Reading the Interface Between a Minibinder and a Bacterial WGR Domain

What should a binder do with an exposed phenylalanine that sits among arginines? That residue is the most distinctive feature of the site considered here, on the surface of a bacterial WGR domain-containing protein. WGR domains take their name from a conserved tryptophan-glycine-arginine motif. The structures and the verdicts below are all computed, not measured, so whether any of these designs really binds is unknown.

Target sequence: MIPVFSAHLEACDPAQNRWRSYRVEAGRDLFGTWVVAITFGRIGATRGRTVTYIAGDELGAQRLARACLQRRASAPRRIGVPYVTRELIDPEGWL
Starting binder sequence: GEEEVVYILEDLVDEIEKTGSEKDILKAIKKLLKAAGPKTVAAAILDLADKSTGSTKRALLALYQAMVMEYGVDEDDIFEILEEEEQ

Predicted structure:
């Protein structure tokens, strides 16, 4: 996939042993299907885990990427530490 | 628990691969939730998907997507399980 939208967020709290990386990438896969790929894992681990959501079309991918990122906004309440944006590639202005 | 969820998953994946309908996916999820809570079900789905390829993996990821959309499970819930494993 060559993403048209990419966001990389981290949530780090050493006191709670939280070292989370969360990446949202949206675009078309090799078959032309619109997808949103979430790559998440512990910072410093060899590999994270990737979940791919089928989005249907570009608008669906946009909405899904937004929803995934909006859910991260509750992290201070849910896990005691906020996600901080490390990189955002958003040429189409999805956010 | 989790062992029962995996057993049910292996049985249901073949049906989902054949039809792929949203109705069948939601039906399968309701059956899985009788065996365990939403976080346990979602983690088991992803664990089996990691060991799977092709159409089987796609079916499992469709189940996971439905868990997210219908029951509010997300990747931070899976992080909790993974971080506890490191204990």
């Amino acid at each position: 996939m060559i993403p048209v939208f990419s966001a990389h967020l981290e949530a780090c709290d050493p006191a709670q042993n939280r070292w989370r990386s969360y990446r949202v990438e949206a675009g078309r896969d090799l078959f032309g299907t619109w997808v949103v790929a979430i790559t998440f894992g512990r910072i410093g681990a060899t590999r994270g885990r990737t979940v791919t959501y089928i989005a249907g079309d570009e608008l669906g991918a946009q909405r899904l990427a937004r929803a995934c990122l909006q859910r991260r906004a509750s992290a201070p309440r849910r896990i005691g530490v906020p996600y901080v944006t490390r990189e955002l590639i958003d040429p189409e202005g999805w956010l | 628990g989790e062992e029962e969820v995996v057993y049910i998953l292996e049985d249901l994946v073949d049906e989902i691969e054949k039809t792929g309908s949203e109705k069948d996916i939601l039906k399968a999820i309701k059956k899985l939730l009788k065996a365990a809570g939403p976080k346990t079900v979602a983690a088991a789905i992803l664990d089996l998907a990691d060991k799977s390829t092709g159409s089987t993996k796609r079916a499992l990821l469709a189940l996971y997507q439905a868990m997210v959309m219908e029951y509010g499970v997300d990747e931070d819930d899976i992080f909790e399980i993974l971080e506890e494993e490191e204990q």

The phenylalanine is the target's Phe40. It lies on a strand, with Arg18, Arg20 and Tyr22 on another strand close by, and Arg49, Val51 and Tyr53 on a third. Arg71, Arg72 and Arg78 add more positive charge from nearby helices. The binder is a small helical protein of 87 residues, and it meets this surface mainly with helices 3, 4 and 5. In the starting model, acidic side chains on helix 5 face the arginines, while Ile78, Phe79 and Leu82 lie against Phe40. This starting design is the first reference. Each mutant is compared with the reference of the moment and replaces it only if it is predicted to be better.

What does M69T/D76Q do to the strength of the complex? The binder's Met69, on helix 4, has no lasting contact with the target. Asp76, near the start of helix 5, is busy: it forms salt bridges with the target's Arg20, Arg72 and Arg78, and it packs against Arg78 and Tyr83 and hydrogen-bonds to Tyr83. The double mutant is predicted to weaken the complex, so the reference stays. The model gives no reliable placement for the new side chains. Losing the negative charge at 76 may be the reason, but the pair alone cannot say which mutation matters.

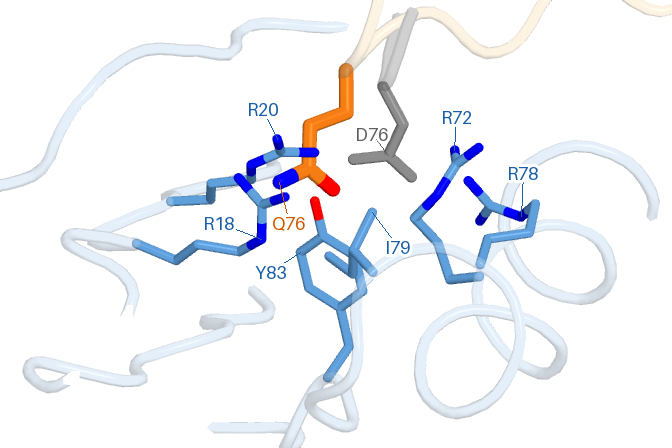
D76Q laid onto the earlier design's pose, with the old side chain gray, the new one orange and target residues including Arg20, Arg72, Arg78 and Tyr83 blue. Throughout, dashed lines are the polar contacts of just the one model drawn; a bond that most other predictions lack is treated as absent in the text.

How would binding to the target shift if the binder took on E75A? Glu75 opens helix 5, packing against the target's Tyr22, Ile38 and Phe40 and hydrogen-bonding to Tyr53. Binding would likely weaken, according to the prediction, and the reference is unchanged. No trustworthy pose comes back for Ala75. Alanine is small and cannot hydrogen-bond through its side chain, which probably leaves this pocket of contacts poorly served.

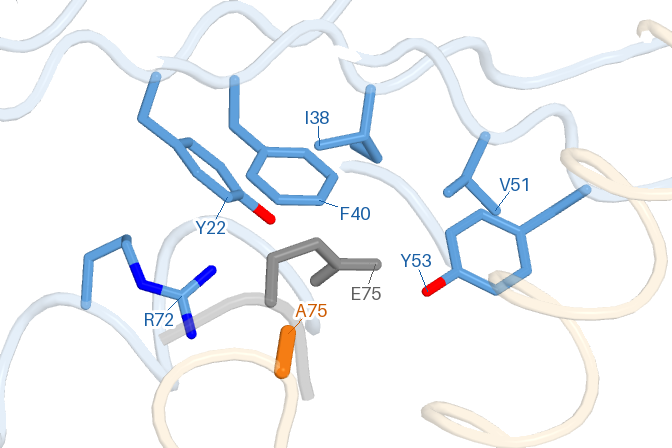
E75A laid onto the earlier design's pose, near the target's Tyr22, Ile38, Phe40 and Tyr53.

Now take one half of the first pair by itself. Would D76Q be a gain or a loss for binding to the target? Asp76 starts with the same three salt bridges and the same contacts with Tyr83. The prediction is a loss, and the reference holds. Again the model is unsure where the new side chain goes. Glutamine is polar but uncharged, so the likely cost is the charge pairing with the arginines. This mutation is enough to weaken the predicted complex without any change at Met69.

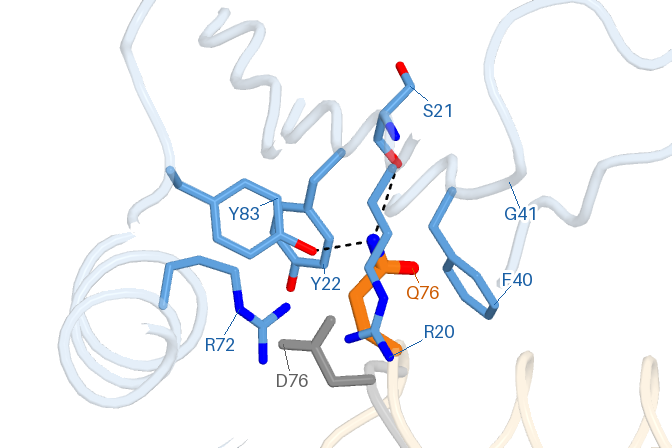
D76Q near the target's Arg20, Phe40, Arg72 and Tyr83.

Is the E75R variant a poorer binder of the target than the reference? Glu75 still packs on Tyr22, Ile38 and Phe40 and hydrogen-bonds to Tyr53. Yes, it is predicted to be the poorer binder, and it is set aside. The placement of Arg75 is too uncertain to read. Arginine is long enough to reach, but it brings positive charge to a surface already rich in it, a plausible source of repulsion.

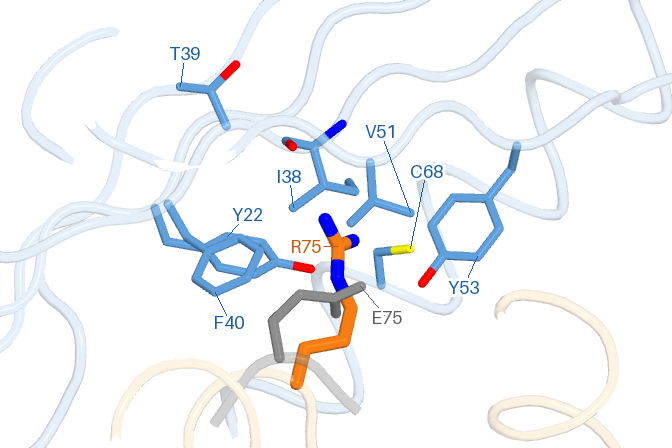
E75R laid onto the earlier design's pose, near the target's Tyr22, Ile38, Phe40 and Tyr53.

Up, down, or flat: predicted binding after D76A? The aspartate being removed is the one that engages Arg20, Arg72, Arg78 and Tyr83. Down, and the reference remains in place. Ala76 has no dependable pose. Alanine offers neither charge nor polarity, so it probably cannot replace what the aspartate gives those arginines.

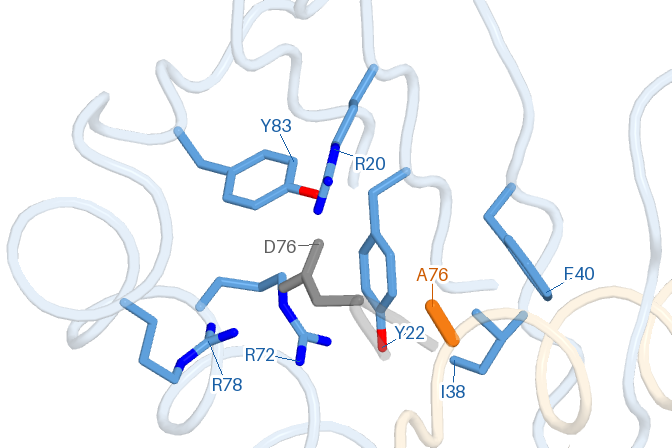
D76A laid onto the earlier design's pose, near the target's Arg20, Arg72, Arg78 and Tyr83.

What does E75S do to the strength of the complex? Serine, unlike alanine, can still hydrogen-bond, so it asks whether a little polarity is enough where Glu75 meets Tyr22, Ile38, Phe40 and Tyr53. The mutation is predicted to weaken the complex, and the reference does not move. Where Ser75 would settle is unclear. It is much shorter than glutamate and uncharged, which may leave it unable to cover the same neighbors.

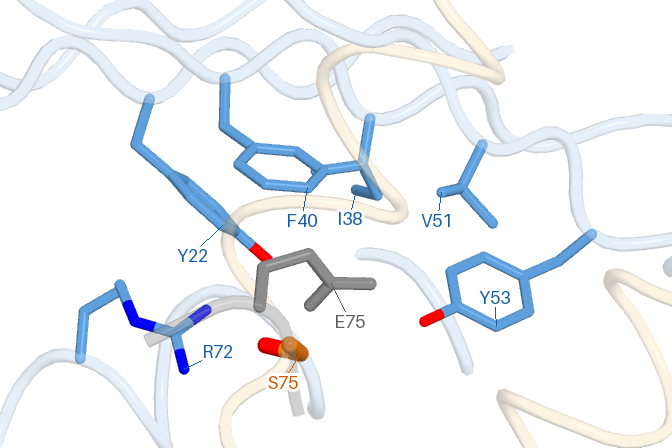
E75S laid onto the earlier design's pose, near the target's Tyr22, Ile38, Phe40 and Tyr53.

How would binding shift if the binder took on D76S/E83D? Asp76 has its salt bridges with Arg20, Arg72 and Arg78 and its contacts with Tyr83; Glu83, further along helix 5, has no lasting contact with the target. Binding would likely weaken, by prediction, and neither mutation is kept. The model commits to no position for either new residue. Losing the charge at 76 is a reasonable suspect, though the two changes are not separated here.

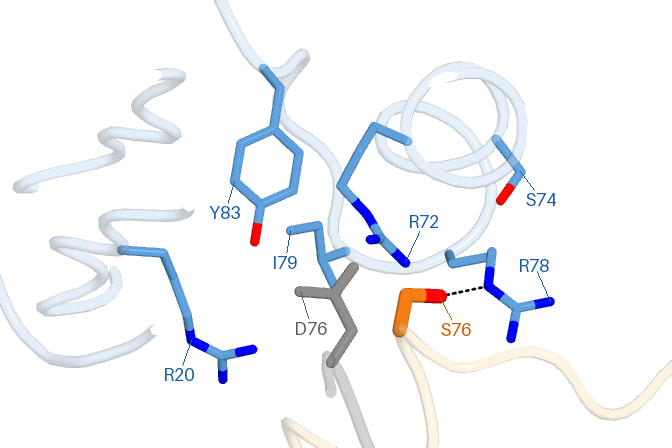
D76S near the target's Arg20, Arg72, Arg78 and Tyr83.

Would M69R/E75D be a gain or a loss for binding to the target? Met69 has no steady partner, while Glu75 has its packing on Tyr22, Ile38 and Phe40 and its hydrogen bond to Tyr53. A loss, the prediction says, and the reference stands. Neither new side chain is placed with confidence. Aspartate keeps the negative charge but is shorter, so reach may matter at 75; equally, the added arginine at 69 may do harm.

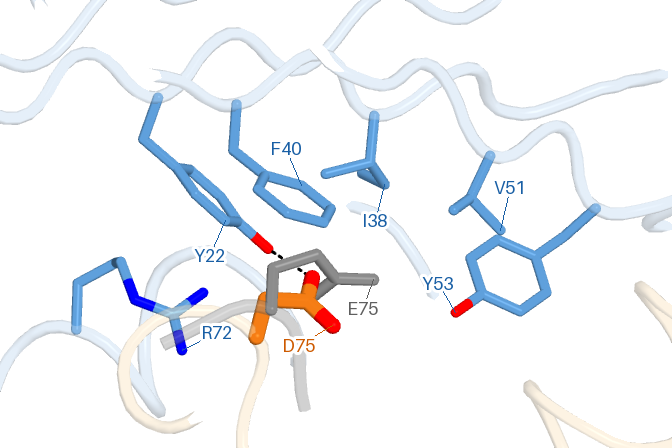
E75D near the target's Tyr22, Ile38, Phe40 and Tyr53.

Turn to helix 3, where Asp50 forms a salt bridge with the target's Arg49. Is the D50L variant a poorer binder than the reference? Yes, a poorer one by prediction, so Asp50 stays. Leu50 gets no reliable pose. An oily side chain cannot answer arginine's positive charge, and that is the likely trouble.

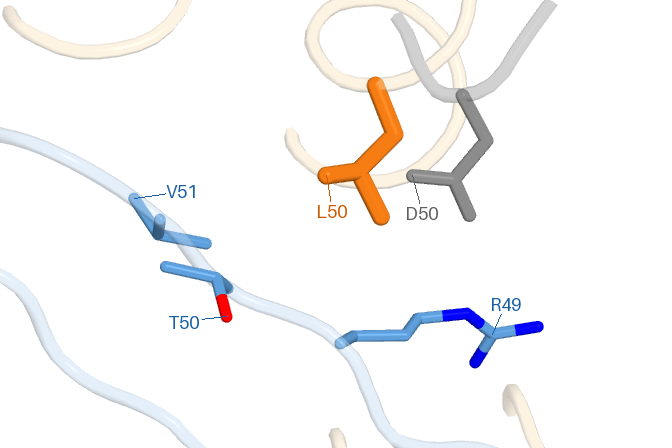
D50L near the target's Arg49, Thr50 and Val51.

Up, down, or flat: binding after F79Q? Phe79, on helix 5, packs against the target's Arg20, Phe40 and Gly41. Up, and by a large predicted margin, so F79Q is carried forward into a new reference. Gln79 packs on the same three residues. Elsewhere Glu75 gains packing on Tyr53, while Asp76 loses its salt bridge with Arg78. The contacts alone do not explain so large a gain; perhaps a polar side chain is simply more at ease beside an arginine.

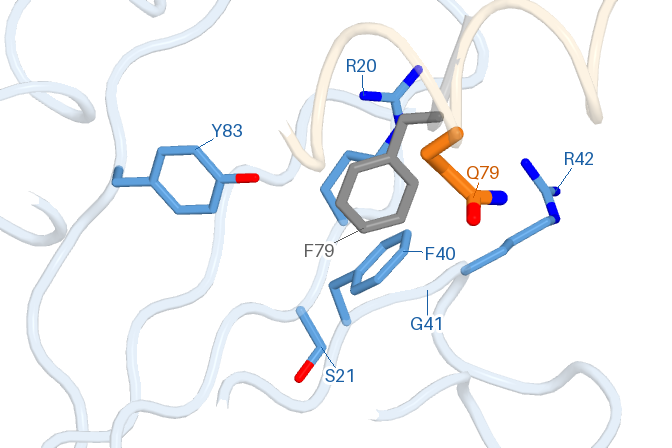
F79Q near the target's Arg20, Phe40 and Gly41.

What does Y64W do to the strength of the complex? Tyr64, on helix 4, packs against the target's Val51 and Tyr53. The larger aromatic is predicted to weaken the complex, and the reference keeps its tyrosine. Yet Trp64 holds both contacts and adds a hydrogen bond to Tyr53. Around it, Asp50 packs on Arg49 and Asp76 regains its salt bridge with Arg78, but Glu75 loses its packing on Tyr53 and Asp77 its salt bridge with Arg78. The bulk of tryptophan may disturb its surroundings, though the mixed contacts do not settle it.

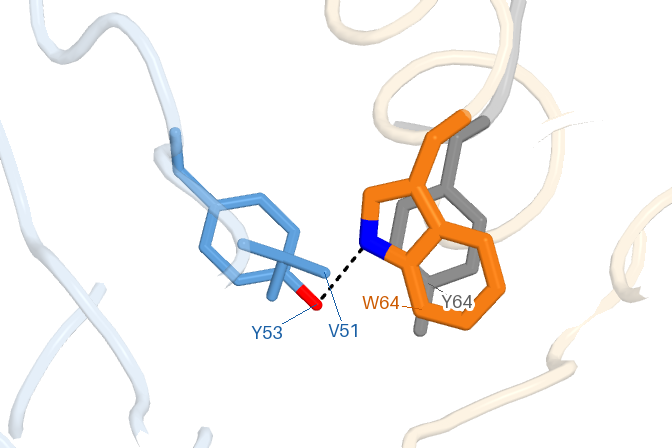
Y64W near the target's Val51 and Tyr53.

How would binding shift if the binder took on E80Y? Glu80, on helix 5, forms salt bridges with the target's Arg18 and Arg20. Binding would likely weaken, and the predicted drop is large; the mutation is not kept. Tyr80 has only a faint contact with Arg20. Leu46 and Leu82 now pack on Phe40, and Leu82 on Arg49 too, but Val68 and Glu75 lose their packing on Tyr53 and Ile78 its packing on Phe40. The probable cause is the loss of a negative charge facing two arginines.

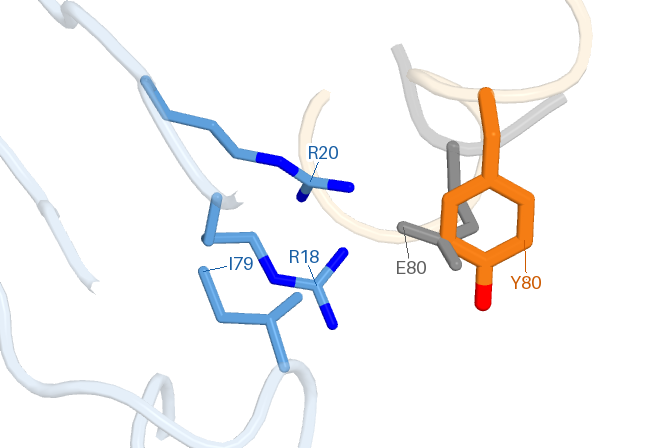
E80Y near the target's Arg18 and Arg20.

Would L46A/L61N be a gain or a loss for binding? Leu46, on helix 3, packs on the target's Arg49 and Val51, while Leu61, on helix 4, has only a marginal contact with Thr52. A gain, by prediction, and both mutations are carried forward. Ala46 keeps just a light touch on Val51, but Asn61 packs on Thr52 and hydrogen-bonds to its backbone. Asp50 exchanges its salt bridge with Arg49 for packing there and a hydrogen bond to the backbone of Thr50; Leu82 gains packing on Arg49, and Glu75 loses its packing on Tyr53. The polar asparagine may be the helpful part, but the pair is never split.

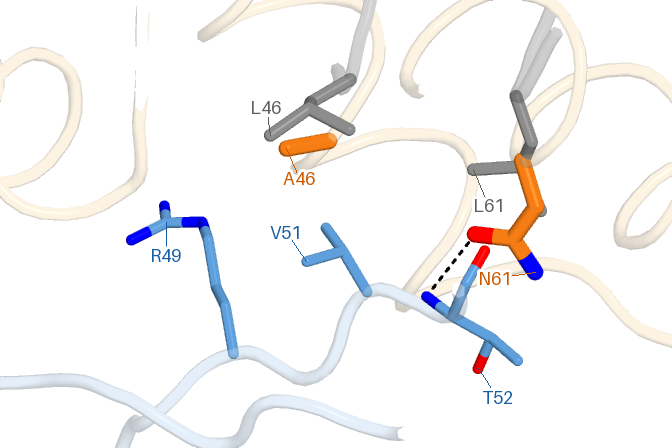
L46A/L61N near the target's Arg49, Val51 and Thr52.

Is the M69L variant a poorer binder than the reference? In the current model Met69 does touch the target, packing on Tyr53. No, it is predicted to be an equivalent binder, and with nothing gained the reference keeps its methionine. Leu69 makes no lasting contact. Both side chains are oily and similar in size, and the lost packing on Tyr53 seems to count for little.

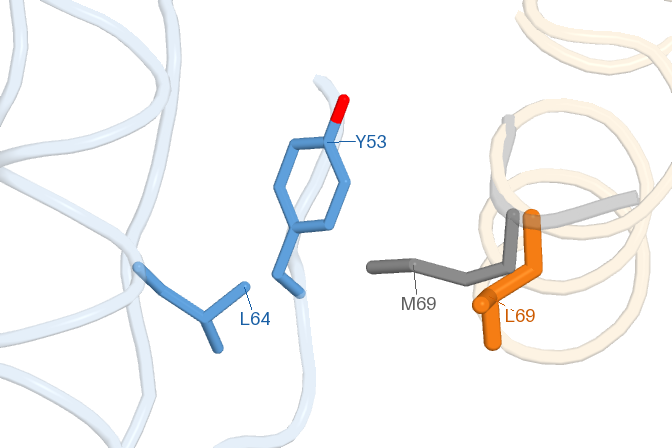
M69L near the target's Tyr53 and Leu64.

Up, down, or flat: binding after L82F? Leu82, on helix 5, packs on the target's Arg49. Up, the prediction says, and L82F joins the reference. Phe82 keeps Arg49 and adds packing on Phe40. One aromatic ring laid against another is a likely reason for the improvement.

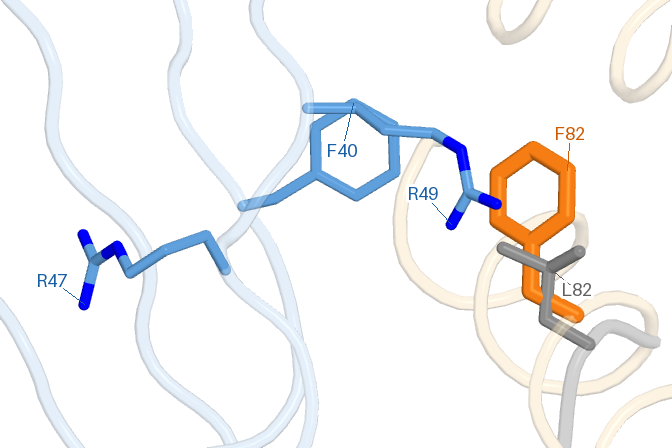
L82F near the target's Phe40 and Arg49.

What does E75K do to the strength of the complex? In this reference Glu75 hydrogen-bonds to both Tyr22 and Tyr53 and packs on Tyr22, Ile38 and Phe40. The mutation is predicted to weaken the complex greatly, and it is dropped. The model loses its confidence in where Lys75 sits. As with arginine here, a positive charge probably suits this arginine-rich surface badly.

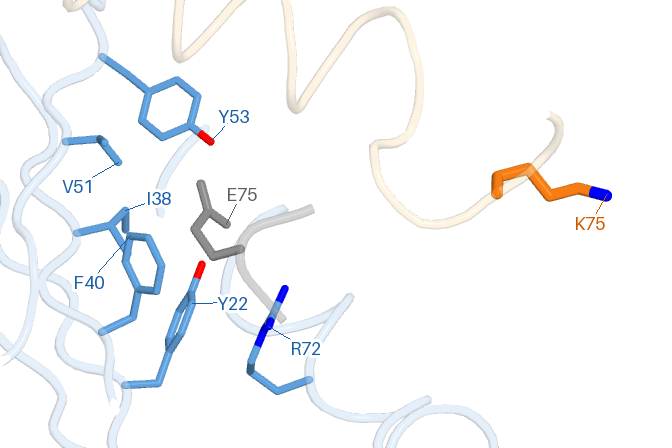
E75K laid onto the earlier design's pose, near the target's Tyr22, Ile38, Phe40 and Tyr53.

How would binding shift if the binder took on E86Q? Glu86, near the end of helix 5, has a salt bridge with the target's Arg49. It would probably not shift, so the reference is left alone. Gln86 finds no steady partner. Asp47 also forms a salt bridge with Arg49, which may be why losing this one costs so little.

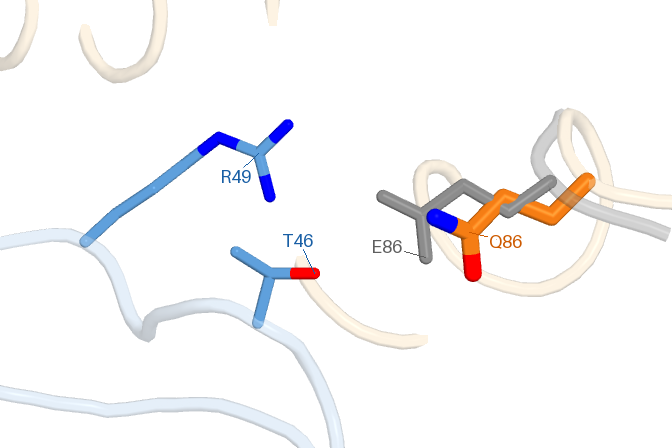
E86Q near the target's Thr46 and Arg49.

Would T53S/F82L be a gain or a loss for binding? The binder's Thr53 lies in a loop and has no steady contact; Phe82 packs on the target's Phe40 and Arg49. A loss, by prediction, and the reference is retained. Ser53 still touches nothing lasting, and Leu82 keeps Arg49 but gives up Phe40. The binder's Gly72 gains a backbone hydrogen bond to Arg71, while Asp47 loses packing on Arg49 and Asp74 on Arg78. The missing aromatic contact is the likelier cause, since L82F on its own is predicted to help; what T53S adds is not isolated.

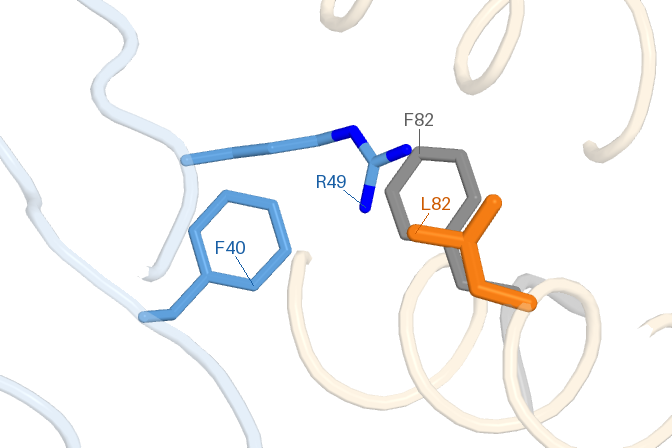
F82L near the target's Phe40 and Arg49.

That leaves the reference as the overall best: the starting design plus F79Q, L46A, L61N and L82F. It is predicted to be far better than the start, and its interface is modelled with confidence.

Final binder sequence: GEEEVVYILEDLVDEIEKTGSEKDILKAIKKLLKAAGPKTVAAAIADLADKSTGSTKRALNALYQAMVMEYGVDEDDIQEIFEEEEQ

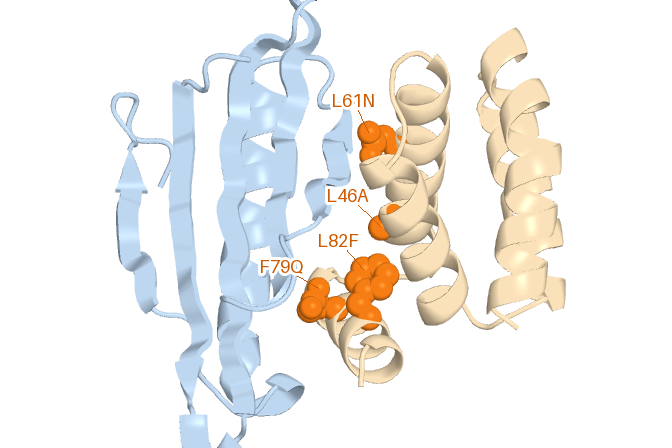
The whole final complex, with the target pale blue, the binder pale orange and the side chains that differ from the start shown as orange spheres.

So what does this target want from a binder? Above all, the predictions favor negative charge facing its arginines. At 76, aspartate is preferred over glutamine and alanine, each tested alone, and the serine result agrees, though it came with a second mutation. At 80, glutamate facing Arg18 and Arg20 is strongly preferred over tyrosine. At 50, aspartate beats leucine. Not every salt bridge carries equal weight, however: glutamine at 86 is predicted to do as well as glutamate.

Position 75 wants glutamate itself. Alanine, serine, arginine and lysine are all predicted to be worse, lysine by a large margin, and aspartate also falls short, though only in company with M69R. A side chain that is acidic and long enough to work among Tyr22, Ile38, Phe40 and Tyr53 seems to be the need.

Phe40 favors an aromatic partner from position 82, where phenylalanine is preferred over leucine. Aromatic is not a rule for the whole surface, though: glutamine is strongly favored over phenylalanine at 79, and tyrosine over the larger tryptophan at 64. Position 69 tolerates methionine or leucine equally. Near Thr52, asparagine at 61 looks promising beside alanine at 46, but their separate shares are unknown.

What the predictions advise against is adding positive charge at 75, stripping the acids at 76 and 80, and assuming that a bigger or oilier side chain will hold this surface better.